# Fitting a nanobody to ribosomal protein uL24

The site on bacterial large ribosomal subunit protein uL24 poses a mixed chemical problem. Its strands carry isoleucines and valines close to lysines and glutamates, so a binder must cover greasy side chains while accommodating charged ones.

Target sequence: MPRFIRTKNVNEHAVKTKVKRGDEVVVLAGKEKGRRGKVVSVDSKTMKCIVEGLNEYKKHVKSQPGGQPGGIITIAMPIHLSNVMVIDKTTGKPTRVGRRWVNDRWLRYAKVSDQLIDSE

Starting nanobody: QVQLVETGGGLVQAGGSLRLSCATSGFKFSLNLQGWYRQAPGKERELVASINAGGSIDYADSVKGRFTISRDNAKNTISLEMNSLKPDDTAVYYCNIISLSDPGATNWGQGTQVTVSS

Structure prediction before any mutation:
Amino acid sequence: MPRFIRTKNVNEHAVKTKVKRGDEVVVLAGKEKGRRGKVVSVDSKTMKCIVEGLNEYKKHVKSQPGGQPGGIITIAMPIHLSNVMVIDKTTGKPTRVGRRWVNDRWLRYAKVSDQLIDSE
Amino acid sequence: QVQLVETGGGLVQAGGSLRLSCATSGFKFSLNLQGWYRQAPGKERELVASINAGGSIDYADSVKGRFTISRDNAKNTISLEMNSLKPDDTAVYYCNIISLSDPGATNWGQGTQVTVSS
Repeated sequence: MPRFIRTKNVNEHAVKTKVKRGDEVVVLAGKEKGRRGKVVSVDSKTMKCIVEGLNEYKKHVKSQPGGQPGGIITIAMPIHLSNVMVIDKTTGKPTRVGRRWVNDRWLRYAKVSDQLIDSE
Repeated sequence: QVQLVETGGGLVQAGGSLRLSCATSGFKFSLNLQGWYRQAPGKERELVASINAGGSIDYADSVKGRFTISRDNAKNTISLEMNSLKPDDTAVYYCNIISLSDPGATNWGQGTQVTVSS
């Protein structure tokens, strides 16, 4: 079976991050180390993501006269993409992410199981 | 310029329910910290409920257990479901982002009036 790798297109136009909204990830470092959660947003410019329910703190915001009223709110702090790893749904294990040419587009796959992460 | 449009207000009897909705064309609610506020006659505007980018929610004590904030990312809207309404909930209700960097400069919509009769 021949193997085909398109190095030029993968490097130049590949997804800038290997982590996407909707992925389950595990945190690799810091106070949230070992915790898992769903990625709700990714900022490819800063290389950070927001993970549901992780890296949060409560803040008591004071009222501004004539402006924004205060209150208690929960702040979600971004986590750098180097500190998370995608969880492979098939094995439940953390995995590195590769790309595979399928049906005329690049899709992500979990290296630990060789299964596609992206749907169709 | 950001536009915020609140809808769903009205007159309701005590114990009743209303669902408010907020739409905007100026930003994505899914990426921001935002909430619902209210202003009763003769009182200052107050924060009622908030939802952050990660989906975590906080409520003012006066509405906890009765009000529910939600977000619909596909429609780029946030909603406030209000149950067990009391006359003290009578106010103009507003949605807005919650700015930590510039809390003094805000753009408010017209709001939506909620009136709860006894």

All structures and outcomes here are computed, with binding judged from predicted complexes rather than measured. Numbering runs sequentially along each chain, not by an antibody scheme. Each mutant alters the nanobody and is compared with the parent, the best design so far.

## 1. A53→S/I98→L

In CDR2, A53 grazes target V40 and I50; in CDR3, I98 rests against target I73. Does this mutant show enhanced predicted affinity over the parent?

No, it is greatly diminished. S53 adds a faint touch on target A76, and L98 still meets I73. These similar contacts explain little, and neither substitution can be blamed alone.

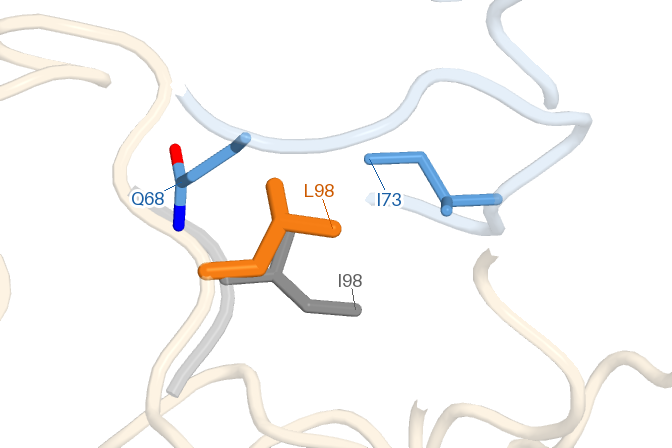
I98→L near target Q68 and I73, with the old side chain gray, the new one orange and target residues blue. The close-ups each come from a single predicted structure, whose polar contacts are dashed; the discussion ignores those that don't recur across predictions.

## 2. G54→H

G54 in CDR2 lightly touches target V40, I50, E52, G53 and A76. Does histidine make the binder stick better?

No, predicted binding is far worse, and no reliable complex emerges. The imidazole ring may be too bulky here.

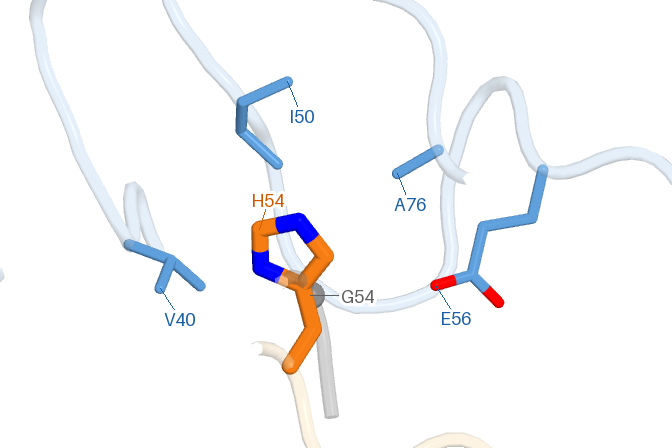
G54→H with target V40, I50, E56 and A76.

## 3. L100→T

L100 in CDR3 lies against target I75. What does threonine do to binding?

Predicted binding is essentially unaltered, and the parent stays. T100 only brushes target K59, V61, I73 and I75, while binder L33 gains contact with I73, perhaps compensating.

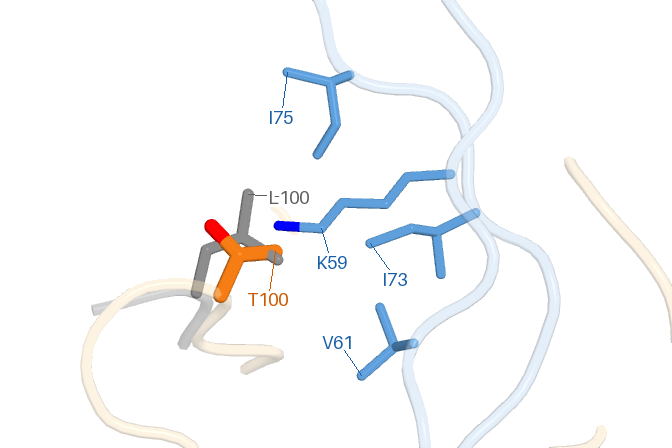
L100→T with target K59, V61, I73 and I75.

## 4. G54→Y/S56→R

G54 skims the patch around target I50, while S56 hydrogen-bonds to target E56 and leans on T74. Is affinity enhanced?

No, predicted affinity falls sharply, with no dependable placement of the binder. Arginine could in principle pair with glutamate, but either enlarged side chain might crowd the interface.

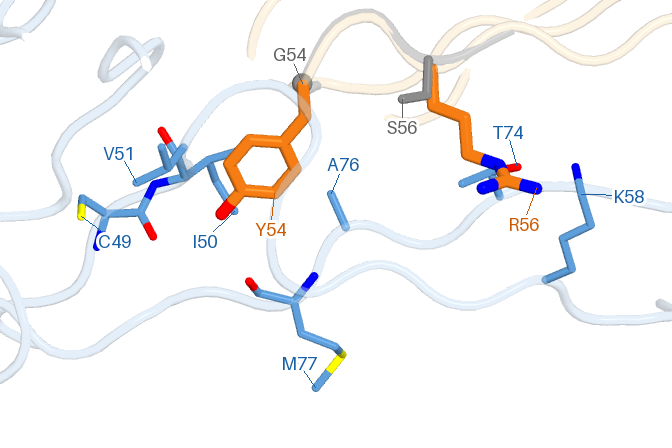
G54→Y/S56→R laid onto the parent's pose, near target I50, K58, T74 and A76.

## 5. N52→F/D58→R

In CDR2, N52 hydrogen-bonds to target E56 and the T74 backbone. D58 forms a salt bridge with target K58, contacts I72 and I73, and hydrogen-bonds to T74's backbone and side chain. Does this pair improve binding?

No, predicted binding is much worse, and the pose is uncertain. Phenylalanine lacks asparagine's hydrogen-bonding groups, and arginine would bring positive charge toward a lysine. Either could be responsible.

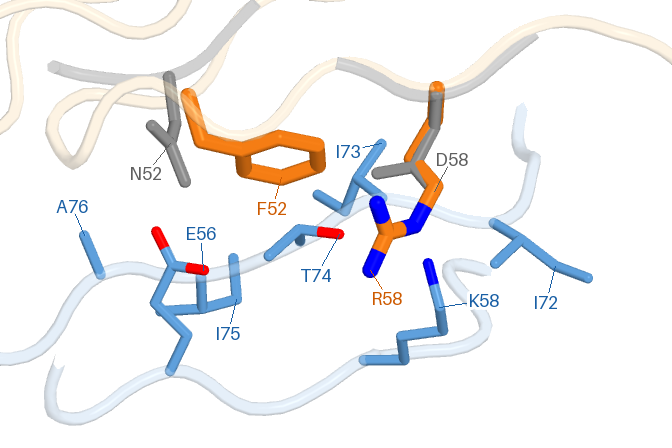
N52→F/D58→R laid onto the parent's pose, near target E56, K58 and T74.

## 6. G54→Y

What follows when tyrosine alone replaces the glycine beside target V40, I50 and A76?

Predicted binding is greatly reduced, again without a trustworthy complex. Tyrosine thus does harm without S56→R and, like histidine, probably needs too much room.

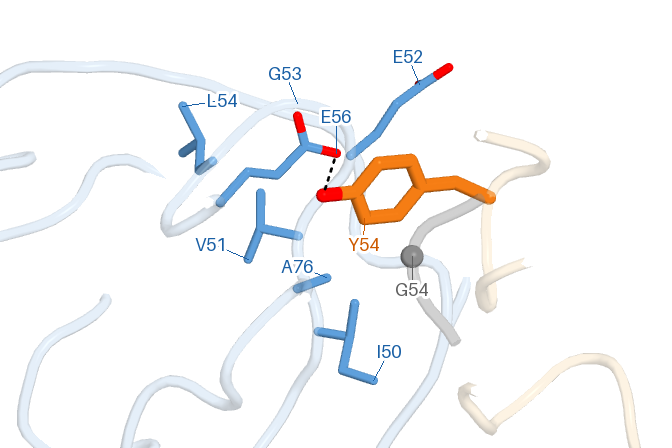
G54→Y with target I50, E52, E56 and A76.

## 7. D58→S

D58 engages target K58 and T74. Does the smaller, neutral serine enhance affinity?

No, predicted affinity drops steeply, and the binder finds no convincing position. Serine can hydrogen-bond but cannot form the salt bridge, suggesting that the carboxylate anchors this region.

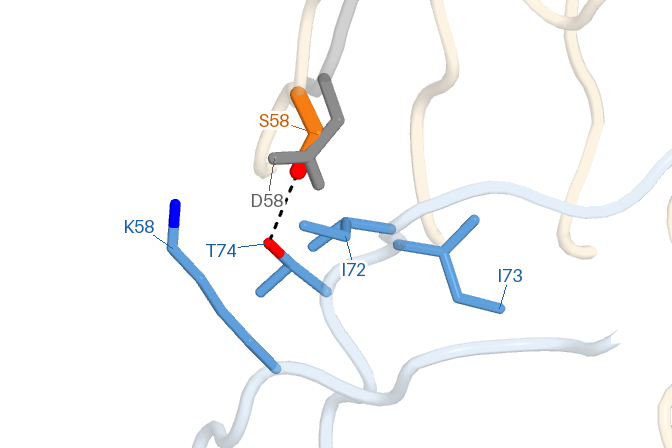
D58→S with target K58, I72, I73 and T74.

## 8. L100→I

L100 contacts target I75. Does its isomer make the binder stick better?

Yes, predicted binding improves, and this mutant becomes the parent. I100 nestles against both target I73 and I75, and binder L33 also reaches I73. Isoleucine branches near the backbone like threonine but is larger and nonpolar, which plausibly suits these greasy neighbours.

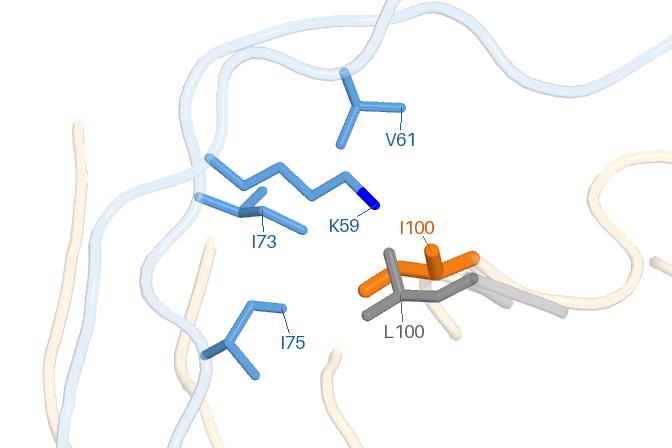
L100→I with target K59, V61, I73 and I75.

## 9. N52→H

N52 links target E56 to the T74 backbone through hydrogen bonds. How does histidine affect binding?

Predicted binding is sharply reduced, leaving no credible pose. Histidine can donate and accept hydrogen bonds, but its ring probably cannot reproduce the compact amide's geometry.

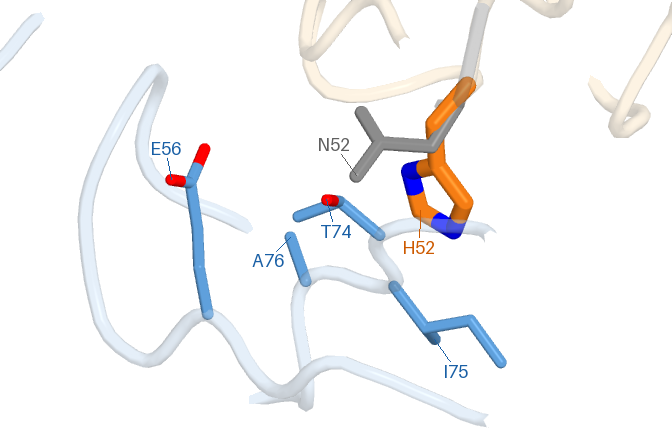
N52→H with target E56, T74, I75 and A76.

## 10. L31→F/S101→Y

Neither L31 in CDR1 nor S101 in CDR3 keeps steady contact with the target. Do aromatic replacements enhance affinity?

Yes, predicted affinity is enhanced, and both are carried forward. The binder repositions, with F31 lying across target D43, K48, C49, I50 and P78, and binder A53 settling against I50. Y101 merely grazes target M77 and P78. F31's broad contact makes it the likelier contributor, though neither substitution is tested alone.

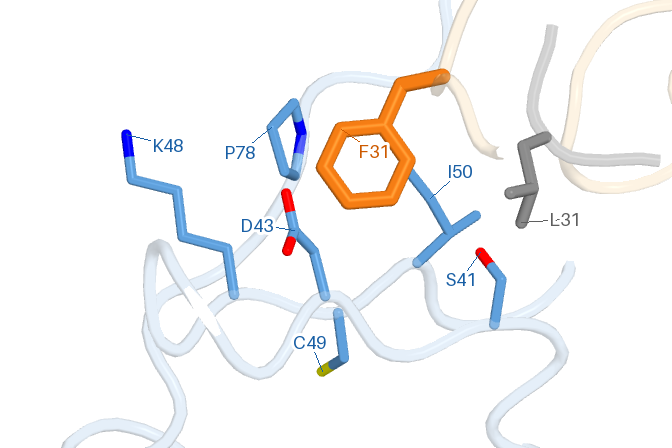
L31→F, with the old binder laid onto the new pose, near target D43, K48, I50 and P78.

## 11. A53→M

A53 now sits against target I50. Does methionine help the binder hold on?

No, predicted binding is worse. M53 only skims target V40, S41 and I50, and binder F31 loses target K48. New contacts with target Q68 and G71 evidently do not compensate. The longer side chain may disturb the fit around F31.

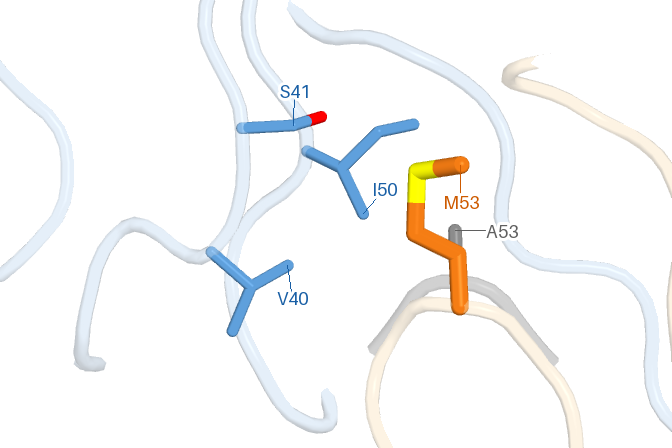
A53→M with target V40, S41 and I50.

## 12. I100→V/G104→D

I100 rests on target I75, while G104 in CDR3 has no lasting target contact. What is the consequence for binding?

Predicted binding is reduced. V100 keeps I75, and D104 finds no steady partner. Valine offers less nonpolar surface and aspartate could alter the loop, but the contacts do not settle the cause.

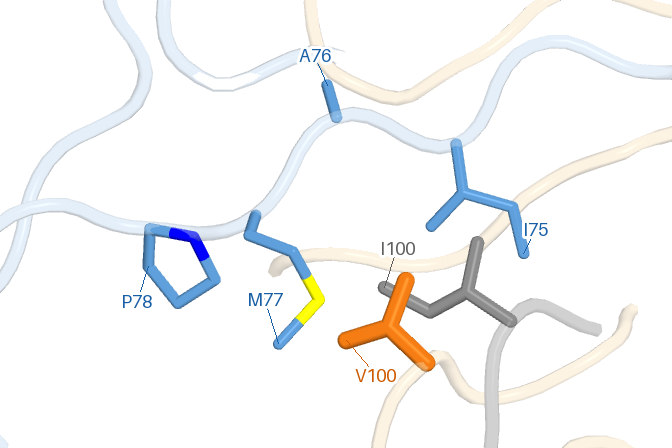
I100→V with target I75, A76, M77 and P78.

## 13. G54→P

G54 still only brushes target V40, I50, E52 and A76. Does proline enhance affinity?

Yes, predicted affinity is enhanced, giving a new parent. P54 makes firm contact with those same residues, although binder A53 loosens from I50. Proline's compact ring probably fills a space too small for histidine or tyrosine, and may also stiffen the loop.

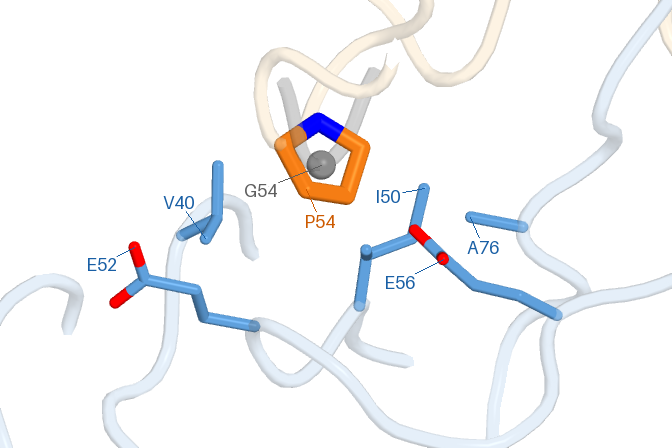
G54→P with target V40, I50, E52 and A76.

## 14. L33→V

L33 in CDR1 presses against target I73. Does valine make the binder stick better?

No, predicted binding worsens. V33 retains I73 and binder I98 gains it, but binder P103 loses it and binder F29 leaves target S41. The shorter side chain may let neighbouring loops settle less favorably.

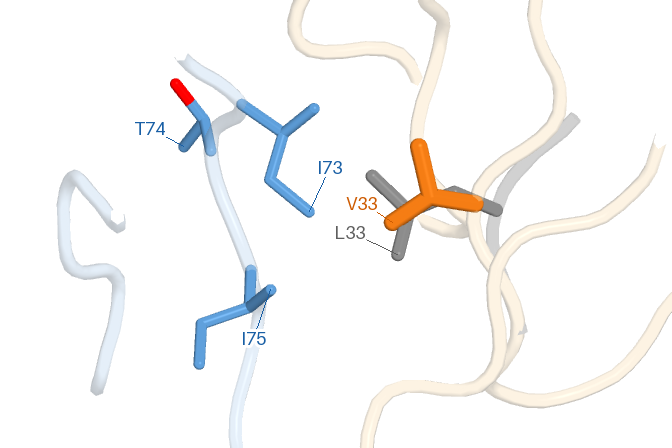
L33→V with target I73, T74 and I75.

## 15. A53→L/I98→V

A53 lightly touches target V40 and I50, and I98 just reaches target I73. How does this mutant fare?

Predicted binding is reduced. L53 meets V40 and V98 meets I73, but the binder shifts, gaining contacts with target Q68 and P69 while F31 loses target S41, D43 and K48. The resemblance to A53→M suggests crowding at 53, though I98→V may contribute.

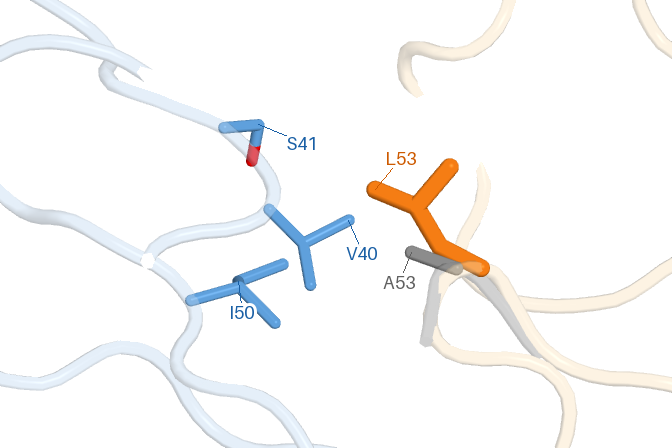
A53→L with target V40, S41 and I50.

## 16. N32→Y

N32 in CDR1 has no stable target contact. Does tyrosine enhance affinity?

No, predicted affinity is diminished. Y32 also finds no steady partner, while binder F29 and F31 lose target S41, and F31 loses K48. The effect is probably indirect, through the shape of CDR1.

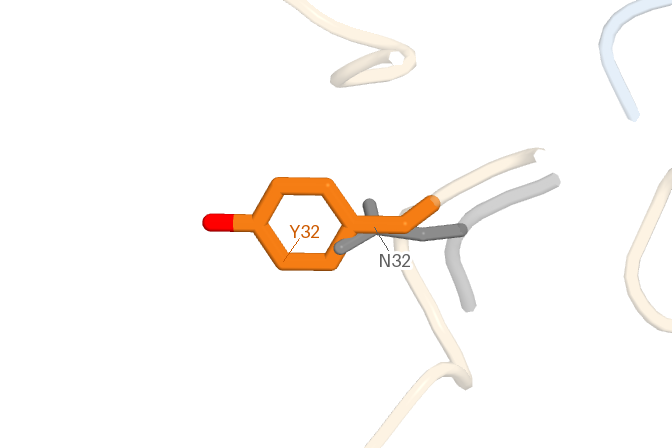
N32→Y, with no target residue close enough to be drawn.

## 17. S50→T

S50 in CDR2 grazes target I72 and I73. Does an added methyl group improve binding?

No, predicted binding stays roughly where it was, so the parent is kept. T50 rests on I73 and binder I100 gains target M77, but binder F29 loses target S41. These changes may cancel.

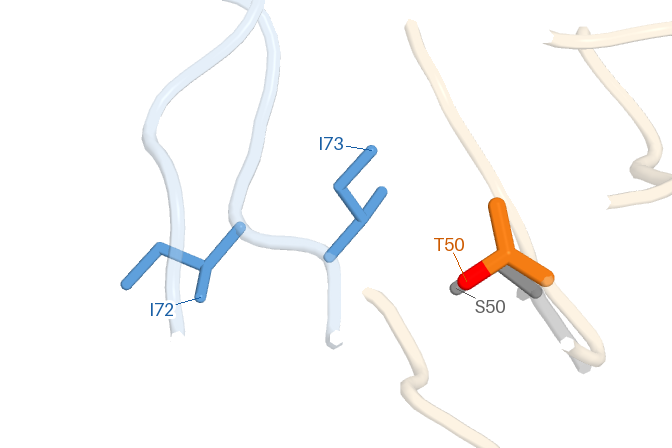
S50→T with target I72 and I73.

## What this target wants from a binder

The best design is mutant 13, carrying L31→F/G54→P/L100→I/S101→Y. It has a confidently modelled interface and is predicted to bind far better than the start.

Final nanobody: QVQLVETGGGLVQAGGSLRLSCATSGFKFSFNLQGWYRQAPGKERELVASINAPGSIDYADSVKGRFTISRDNAKNTISLEMNSLKPDDTAVYYCNIISIYDPGATNWGQGTQVTVSS

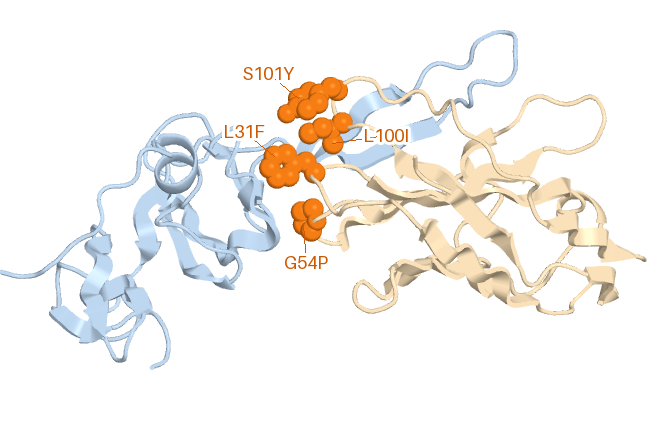
The final complex, with the target pale blue, the binder pale orange and side chains that differ from the start as orange spheres.

The predictions favor a precise polar core in CDR2: an amide at binder position 52 for target E56 and the T74 backbone, and a carboxylate at 58 for target K58 and T74. S56 supports this network, though it is never varied alone.

Around that core, they favor well-fitted nonpolar side chains. Proline at 54 fills the patch at target V40, I50 and A76. Isoleucine at 100 covers target I75 and P78, while binder L33 and P103 meet target I73. Phenylalanine at 31, introduced with Y101, spreads across target S41, D43, K48, C49, I50 and P78.

The predictions argue against aromatic rings at 52 or 54, losing the charge at 58, enlarging A53, shortening L33 or putting tyrosine at 32. A new contact is not enough: several mutants that gain one while loosening CDR1's hold are predicted to bind no better, or worse.